Client: The target is the bacterial large ribosomal subunit protein uL29.
Target sequence: MSTNKWFKEEKLRDKSVSELRDMARELKSLSFTHRMDRLSGKLENYRMIPQTRRRLAAVYNLIREKELNGGAK
Starting nanobody, with residues numbered sequentially along the chain: QVQLQESGGGLEQPGGSLRLSCATSGVTSSIFSLGWYRQAPGKQRELVATFARKRITLYADFVEGRFTISRDNAKNTVYLQMNGLRPEDTAVYYCHAELIRGSPLDRTGYWGQGTQVTVSS

Folding the sequences together gives this model.
Amino acid sequence: MSTNKWFKEEKLRDKSVSELRDMARELKSLSFTHRMDRLSGKLENYRMIPQTRRRLAAVYNLIREKELNGGAK
Amino acid sequence: QVQLQESGGGLEQPGGSLRLSCATSGVTSSIFSLGWYRQAPGKQRELVATFARKRITLYADFVEGRFTISRDNAKNTVYLQMNGLRPEDTAVYYCHAELIRGSPLDRTGYWGQGTQVTVSS
Repeated sequence: MSTNKWFKEEKLRDKSVSELRDMARELKSLSFTHRMDRLSGKLENYRMIPQTRRRLAAVYNLIREKELNGGAK
Repeated sequence: QVQLQESGGGLEQPGGSLRLSCATSGVTSSIFSLGWYRQAPGKQRELVATFARKRITLYADFVEGRFTISRDNAKNTVYLQMNGLRPEDTAVYYCHAELIRGSPLDRTGYWGQGTQVTVSS
């Protein structure tokens, strides 16, 4: 599933910044685990590594967008 | 003591829908992943969709938005809603859980018995 389609289907724009930050932490943790699995020979689907990175970038971009749009305190 | 019990498989026409369920029990440690794999005759078992960590959903490319993974934590159950079924979706669908043993790098995997999905032309 492409990152754009995932973005829409998970309705990321409806999530709070706090929720999006939690998702970013989980994607970072998952990215690390995938890389360690790859190094130890456990990971069978290497396509998950760049997919996870692109999703992390999309989440960070949305957080930044929301903070800019809601920049007034 | 970890048990995964699938249900909801069956025979469908192309374009039809099925909803698979996986009831979990005996889970005493943190879940790293919980989701669905499938295996067609003569093929290797492949990921369909899974929750990874708490919030992240992962789907195989062949899903193409036709399947949706969801869960009901009160019932300890994960679901796979399968729409737009095709003959190539014919397979045994397995529930799979990975549980963390001390760290996310040290995980134990558990499989259900599988439920048959058949999509006839």
Everything said here about structure or binding is a model's prediction; none of it has been measured in an experiment. In a hypothetical where the starting design, the best design so far, acquires L58Q in CDR2, which direction would binding move?

Consultant: Upward, most likely, and by a large margin in the predictions. The binder's L58 packs on the target's L30 and M48. Q58 has only faint contact with the target's H34, M48 and R55, while the binder's R53 adds packing on L30. A polar side chain may suit this mixed surface better than leucine does, but the contacts alone don't explain so large a gain. The mutant becomes the best design so far.

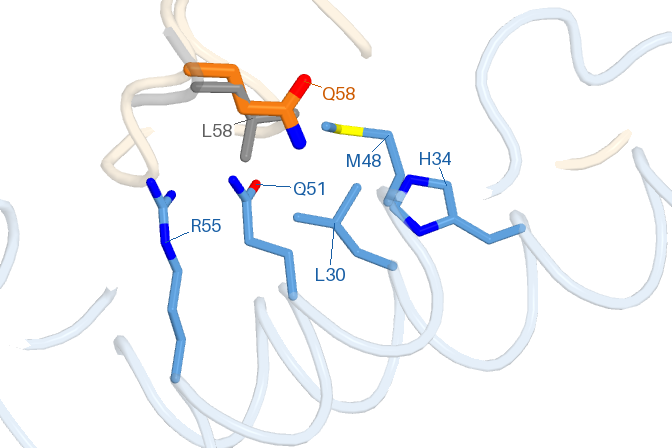
Close-up of L58Q: old side chain gray, new one orange, target residues L30, H34, M48, Q51 and R55 blue. Here and below, any dashes link polar atoms that lie close in one sampled model; the description keeps to bonds found in a majority of the models.

Client: Now CDR3. Is the interaction with the target likely to be reinforced by R107L?

Consultant: No, likely undermined, and badly. In the best design so far, the binder's R107 forms a salt bridge with the target's D37. Leucine carries no charge, so it cannot replace that bridge, and the model no longer places the mutant dependably on the target. The likely reason is that D37 loses its oppositely charged partner. The best design so far keeps R107.

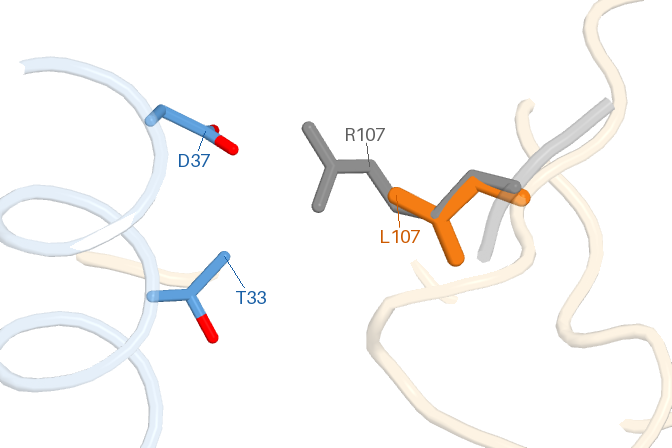
Close-up of R107L, laid onto the earlier design's pose, with target residues T33 and D37.

Client: Back in CDR2, take a double mutant, R53G with Q58L. Can you tell me whether the pair improves or worsens binding to the target?

Consultant: The pair worsens it, with a large predicted loss. R53 packs on the target's E26 and L30 and hydrogen-bonds to S29; G53 has no side chain to do either and keeps no lasting contact. L58 packs on M48 again, but the binder's I56 loses its packing on L30 and the whole pose moves. The missing side chain at 53 probably hurts, though the two mutations come together and their shares can't be separated. Neither is carried forward.

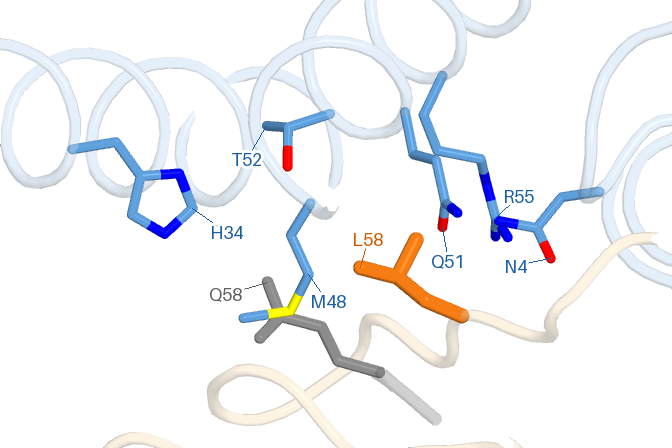
Close-up of Q58L, with target residues N4, H34, M48, Q51, T52 and R55.

Client: Keep Q58, then, and change only position 53. In a hypothetical where the best design so far acquires R53F, which direction would binding move?

Consultant: Upward, most likely; the predicted gain is plain, though not huge. R53 packs on the target's E26 and L30 and hydrogen-bonds to S29. F53 gives up that hydrogen bond but packs on all three residues. An aromatic ring probably suits the greasy side chain of L30 better than a charged one does. F53 is carried forward alongside Q58.

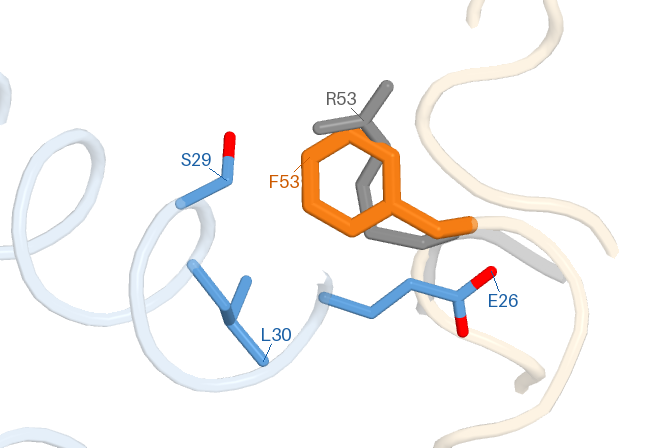
Close-up of R53F, with target residues E26, S29 and L30.

Client: Is the interaction with the target likely to be reinforced by Q58Y?

Consultant: No, likely undermined, to a moderate degree. On paper Y58 looks richer: where Q58 only grazes the target, the tyrosine packs on L30, H34, M48, Q51 and R55 and hydrogen-bonds to T52. Meanwhile the binder's T57 loses its hydrogen bond to W6 and its packing on E10. The larger side chain may be gaining its contacts at its neighbor's expense. Q58 stays in the best design so far.

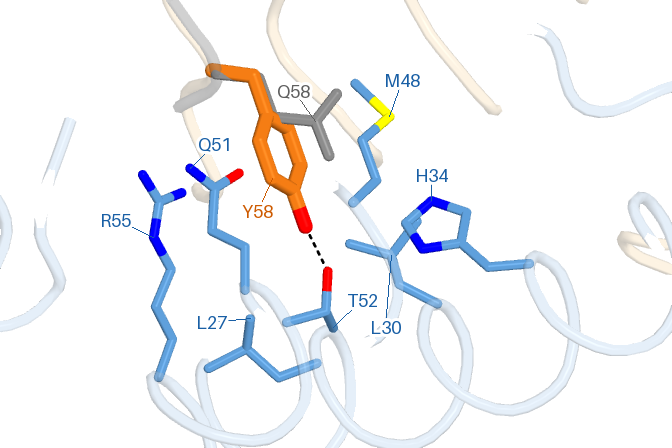
Close-up of Q58Y, with target residues L27, L30, H34, M48, Q51, T52 and R55.

Client: Return to CDR3 with a different replacement, R107Y. Can you tell me whether it improves or worsens binding to the target?

Consultant: It worsens it, again by a large predicted margin. R107 pairs with the target's D37, even though it also sits near the like-charged K42. Tyrosine relieves that mild clash of charges but gives up the salt bridge, and the model finds no placement it can trust. As with leucine, the absence of a positive charge opposite D37 is the likeliest reason. R107 remains.

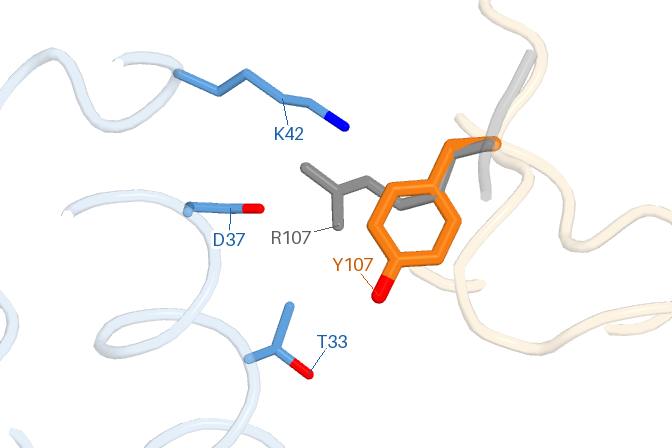
Close-up of R107Y, laid onto the earlier design's pose, with target residues T33, D37 and K42.

Client: What about a very small change in CDR2? In a hypothetical where the best design so far acquires I56V, which direction would binding move?

Consultant: Downward, most likely, and a long way for so modest a mutation. I56 packs on the target's M23, E26 and L27. V56, which is slightly smaller, packs only on L27, and the neighboring R55 of the binder loses its packing on D22. The shorter side chain probably fills this spot less well. The best design so far keeps I56.

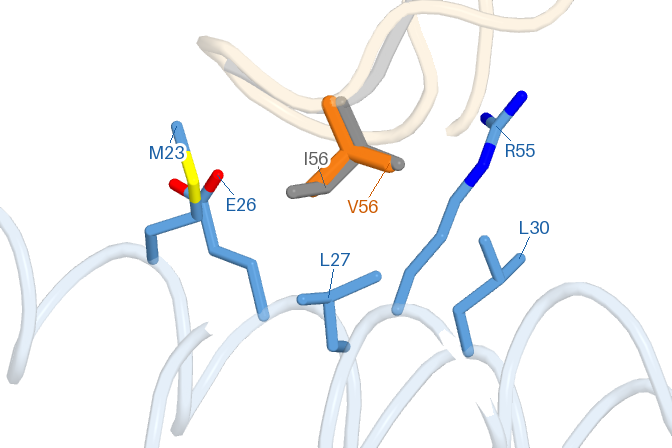
Close-up of I56V, with target residues M23, E26, L27, L30 and R55.

Client: Is the interaction with the target likely to be reinforced by K54R, also in CDR2?

Consultant: No, likely left as is. K54 reaches the target's E26 with a hydrogen bond from its backbone, and R54 makes the same bond. Both side chains are also positively charged, so little of consequence seems to change. With no predicted advantage, the mutation isn't adopted.

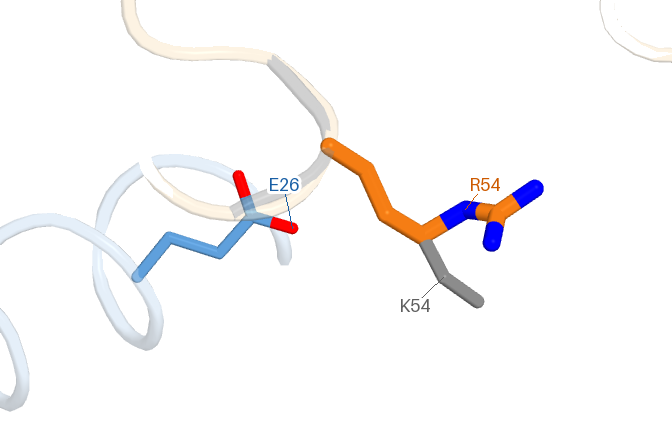
Close-up of K54R, with target residue E26.

Client: Can you tell me whether T57Y improves or worsens binding to the target?

Consultant: It worsens it, with a large predicted drop. T57 hydrogen-bonds to the target's W6 and E10, packs on E10, and makes a backbone hydrogen bond to the target's R55. Y57 keeps the backbone bond and the one to E10, and packs on M1, W6 and E10. However, the binder's K54 loses its backbone bond to E26, and the binder's R55 loses both its packing on D22 and its salt bridge there. The added bulk may be disturbing those neighbors. T57 stays.

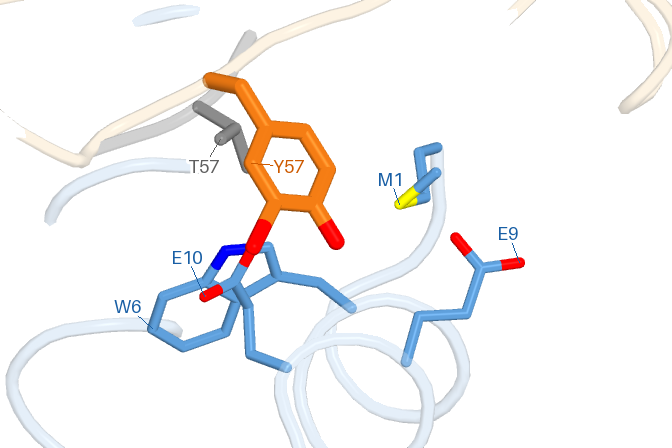
Close-up of T57Y, with target residues M1, W6, E9 and E10.

Client: Next, L105F in CDR3. In a hypothetical where the best design so far acquires it, which direction would binding move?

Consultant: Probably nowhere; it stays flat in the predictions. L105 packs on the target's F32, T33 and M36, and F105 packs on the same three. A backbone hydrogen bond to K42 disappears, with no visible penalty. Both side chains are hydrophobic, which probably explains why the swap is tolerated. The best design so far retains L105.

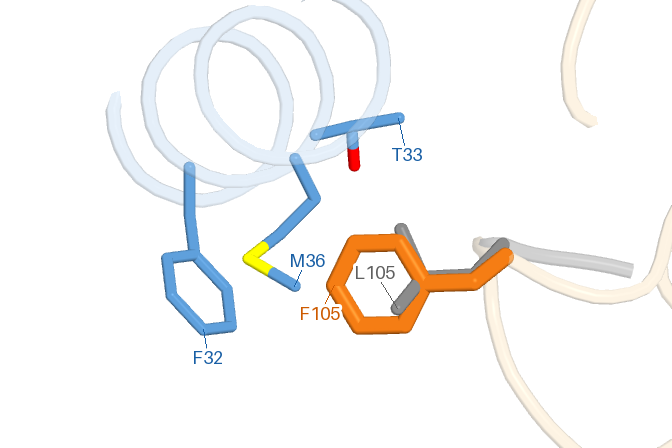
Close-up of L105F, with target residues F32, T33 and M36.

Client: Is the interaction with the target likely to be reinforced by a CDR2 double mutant, R55F with Q58G?

Consultant: No, likely undermined, by a clear but not extreme amount. The binder's R55 packs on the target's D22, M23 and E26, bridges both acids with its charge, and adds a backbone hydrogen bond to E26. F55 keeps the packing and the backbone bond but loses both salt bridges. G58 just grazes M48 and I49. Elsewhere, L47 and I56 of the binder gain packing on M48 and I49 respectively, while T57 loses its bond to W6 and D61 its salt bridge with the target's R47. Losing the charge at 55 is a plausible cause, but G58 may contribute too. Neither mutation is kept.

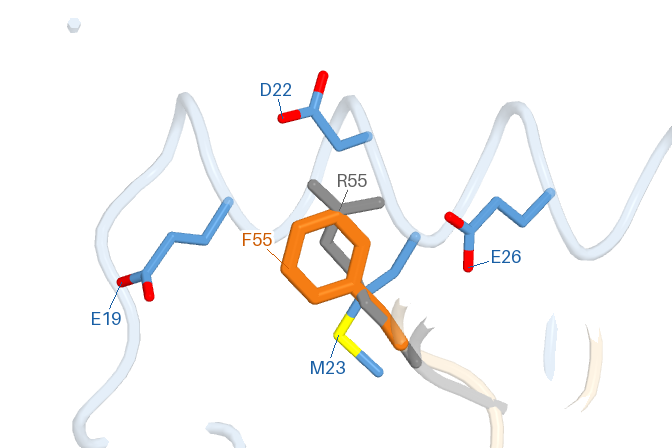
Close-up of R55F, with target residues E19, D22, M23 and E26.

Client: Another pair, this time spanning two loops: K54G in CDR2 and P104S in CDR3. Can you tell me whether they improve or worsen binding to the target?

Consultant: Together they worsen it, by a wide predicted margin. S104 gains a hydrogen bond to the target's T33, where P104 merely brushes S29 and T33. But G54 loses K54's backbone bond to E26, and the binder's R55 loses its packing on D22, its salt bridge there and its own backbone bond to E26. The weakened hold on those acids probably outweighs the new bond, though the pair doesn't show which mutation is responsible. K54 and P104 stay.

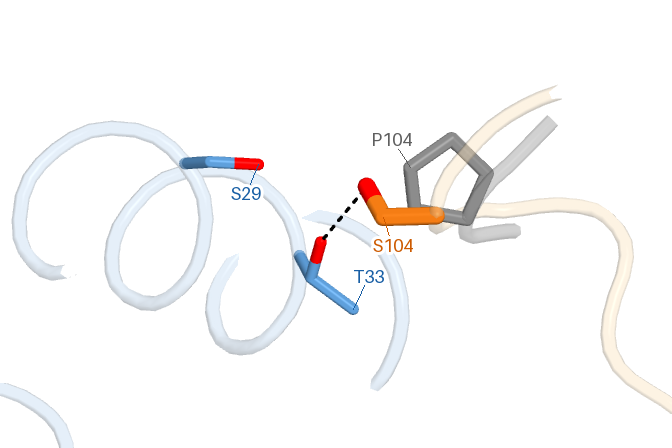
Close-up of P104S, with target residues S29 and T33.

Client: In a hypothetical where the best design so far acquires two CDR2 mutations, A52R and Y59K, which direction would binding move?

Consultant: Upward, most likely, by a plain margin. R52 packs on the target's L30, just as A52 does. K59 keeps Y59's packing on M1 and adds a salt bridge with E9, while D61 of the binder loses its salt bridge with the target's R47. A positive charge meeting E9 is a reasonable explanation, but the mutations arrive together, so R52 may share the credit. Both are carried forward, with Q58 and F53.

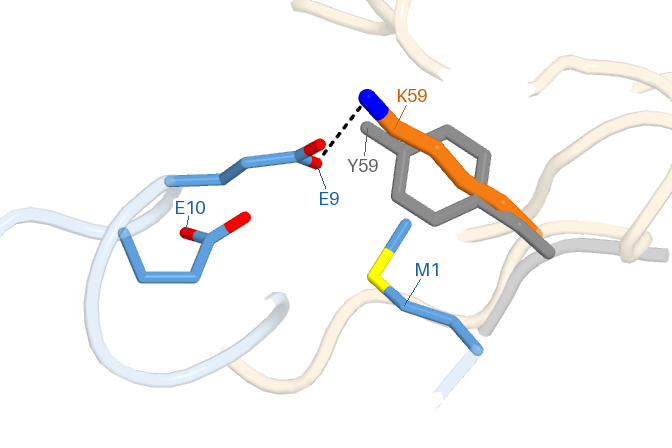
Close-up of Y59K, with target residues M1, E9 and E10.

Client: With those in place, position 53 could go back to its original residue. Is the interaction with the target likely to be reinforced by F53R?

Consultant: No, likely undermined, and severely. F53 packs on the target's E26, S29 and L30; with R53, the model can't settle on a reliable pose. Losing the aromatic side chain beside L30 fits the direction of the change. It doesn't explain the size, since the starting design carries R53 and is still placed on the target. The new surroundings, which include R52, may matter. F53 stays.

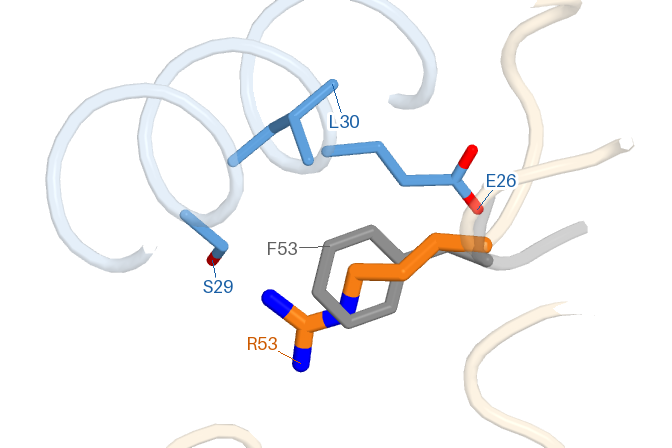
Close-up of F53R, laid onto the earlier design's pose, with target residues E26, S29 and L30.

Client: Turning to CDR1, can you tell me whether F32W improves or worsens binding to the target?

Consultant: Neither; it looks neutral in the predictions. F32 packs on the target's L30 and T33, and W32 packs on the same two. The binder's R107 ends up near the like-charged K42, without a noticeable cost. One aromatic side chain seems able to stand in for another here. F32 is retained.

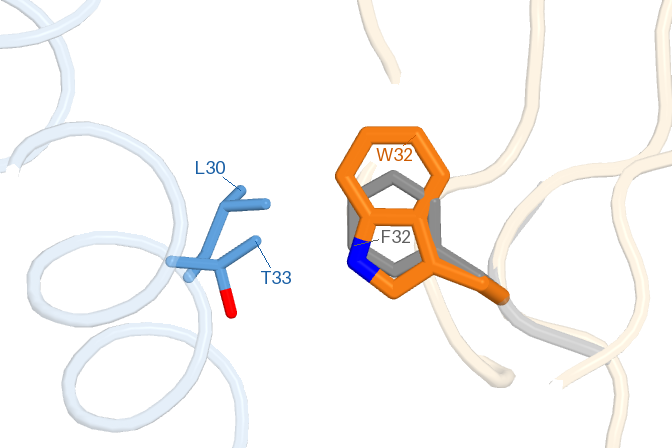
Close-up of F32W, with target residues L30 and T33.

Client: And in a hypothetical where the best design so far acquires F32T instead, which direction would binding move?

Consultant: Downward, most likely, by a moderate amount. T32 holds no stable contact with the target, so the packing on L30 and T33 disappears. Threonine is smaller and more polar than phenylalanine and probably can't cover that hydrophobic patch. F32 remains in the best design so far.

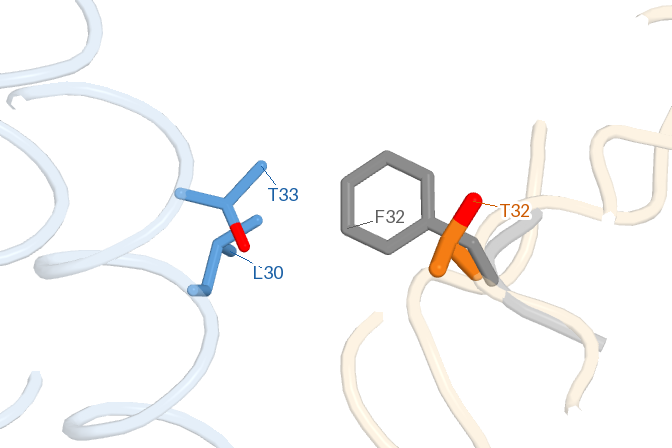
Close-up of F32T, with target residues L30 and T33.

Client: Is the interaction with the target likely to be reinforced by a CDR3 double mutant, L105K with R107L?

Consultant: No, likely undermined, and heavily. L105 packs on the target's F32, T33 and M36; K105 keeps only M36. L107 has no lasting contact, so the salt bridge between R107 and D37 is gone. R107L is predicted to be very damaging by itself in an earlier background, so the lost charge probably accounts for much of this. How much L105K adds can't be told. Both original residues stay.

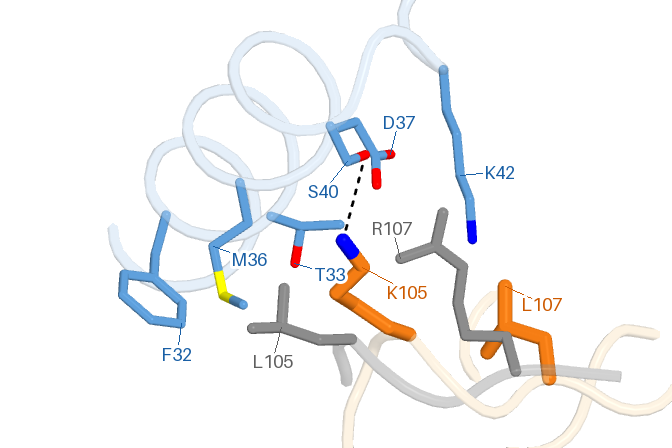
Close-up of L105K and R107L, with target residues F32, T33, M36, D37, S40 and K42.

Client: Position 56 again, but larger this time. Can you tell me whether I56Y improves or worsens binding to the target?

Consultant: It worsens it, with a large predicted loss, despite a longer list of contacts. Y56 keeps the packing on the target's M23, E26 and L27, adds W6 and L30, and hydrogen-bonds to E26. Around it, K54 loses its backbone bond to E26. The binder's R55 gives up D22 for a salt bridge with E19 and sits near the like-charged K15, while D61 bridges the target's R47. The extra bulk probably upsets the neighboring contacts. I56 stays.

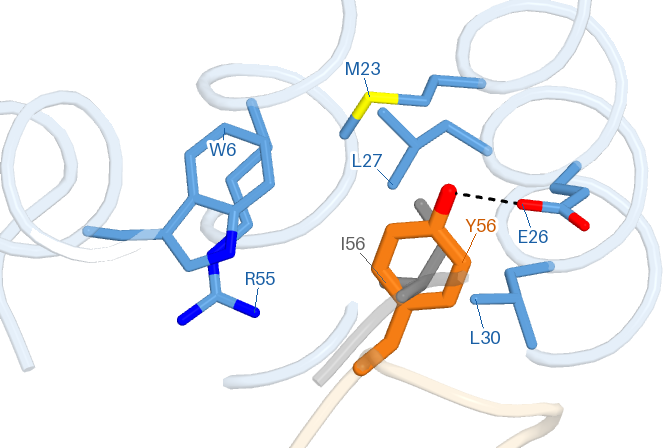
Close-up of I56Y, with target residues W6, M23, E26, L27, L30 and R55.

Client: K54R looked neutral before R52 and K59 were present. In a hypothetical where the best design so far acquires it now, which direction would binding move?

Consultant: Probably nowhere; it stays flat here as well. R54 makes the same backbone hydrogen bond to the target's E26 as K54 does, and the positive charge is preserved. The changed surroundings don't appear to alter that. K54 stays.

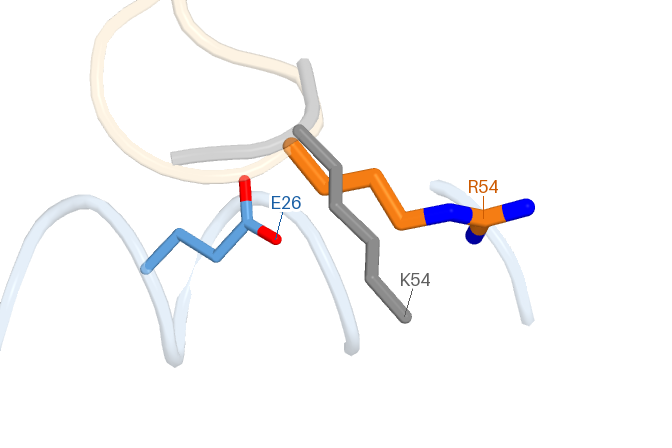
Close-up of K54R in the later background, with target residue E26.

Client: Which design comes out best overall, then?

Consultant: The one carrying L58Q, R53F, A52R and Y59K. It is predicted to bind far more strongly than the starting design, and the model is confident of its interface.
Final sequence: QVQLQESGGGLEQPGGSLRLSCATSGVTSSIFSLGWYRQAPGKQRELVATFRFKRITQKADFVEGRFTISRDNAKNTVYLQMNGLRPEDTAVYYCHAELIRGSPLDRTGYWGQGTQVTVSS

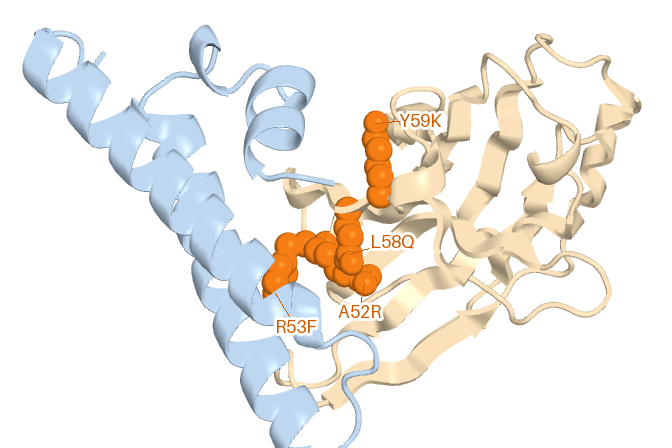
The whole final complex, target pale blue and binder pale orange, with side chains that differ from the start as orange spheres.

Client: What does this target want from a binder?

Consultant: The predictions favor positive charges set against its acids and well-fitted hydrophobic side chains between them. R107 facing D37 is the clearest case: every mutant without that arginine is predicted to do far worse. The binder's R55 bridges D22 and E26, and losing its charge probably hurts, though that was seen only alongside Q58G. K59 opposite E9 looks helpful, with the credit shared with R52.

For the hydrophobic positions, the predictions favor an aromatic residue at 32, where phenylalanine and tryptophan do equally well and threonine does worse. They also favor phenylalanine at 53, over both arginine and glycine. Position 105 accepts leucine or phenylalanine; lysine there was seen only with the damaging R107L. Position 56 wants isoleucine itself, as both the smaller valine and the larger tyrosine are predicted to cost a great deal.

Among the polar positions, threonine at 57 is favored over tyrosine, and glutamine at 58 over leucine or tyrosine, for reasons the contacts don't fully show. At 54, lysine and arginine are interchangeable, while glycine is suspect, having been seen only with P104S.

What to avoid, then, is removing the charge at 107, putting a bulky tyrosine at 56, 57 or 58, and judging a mutation by its number of contacts. Several mutants here touch more of the target and are still predicted to bind less well, often as neighboring contacts disappear.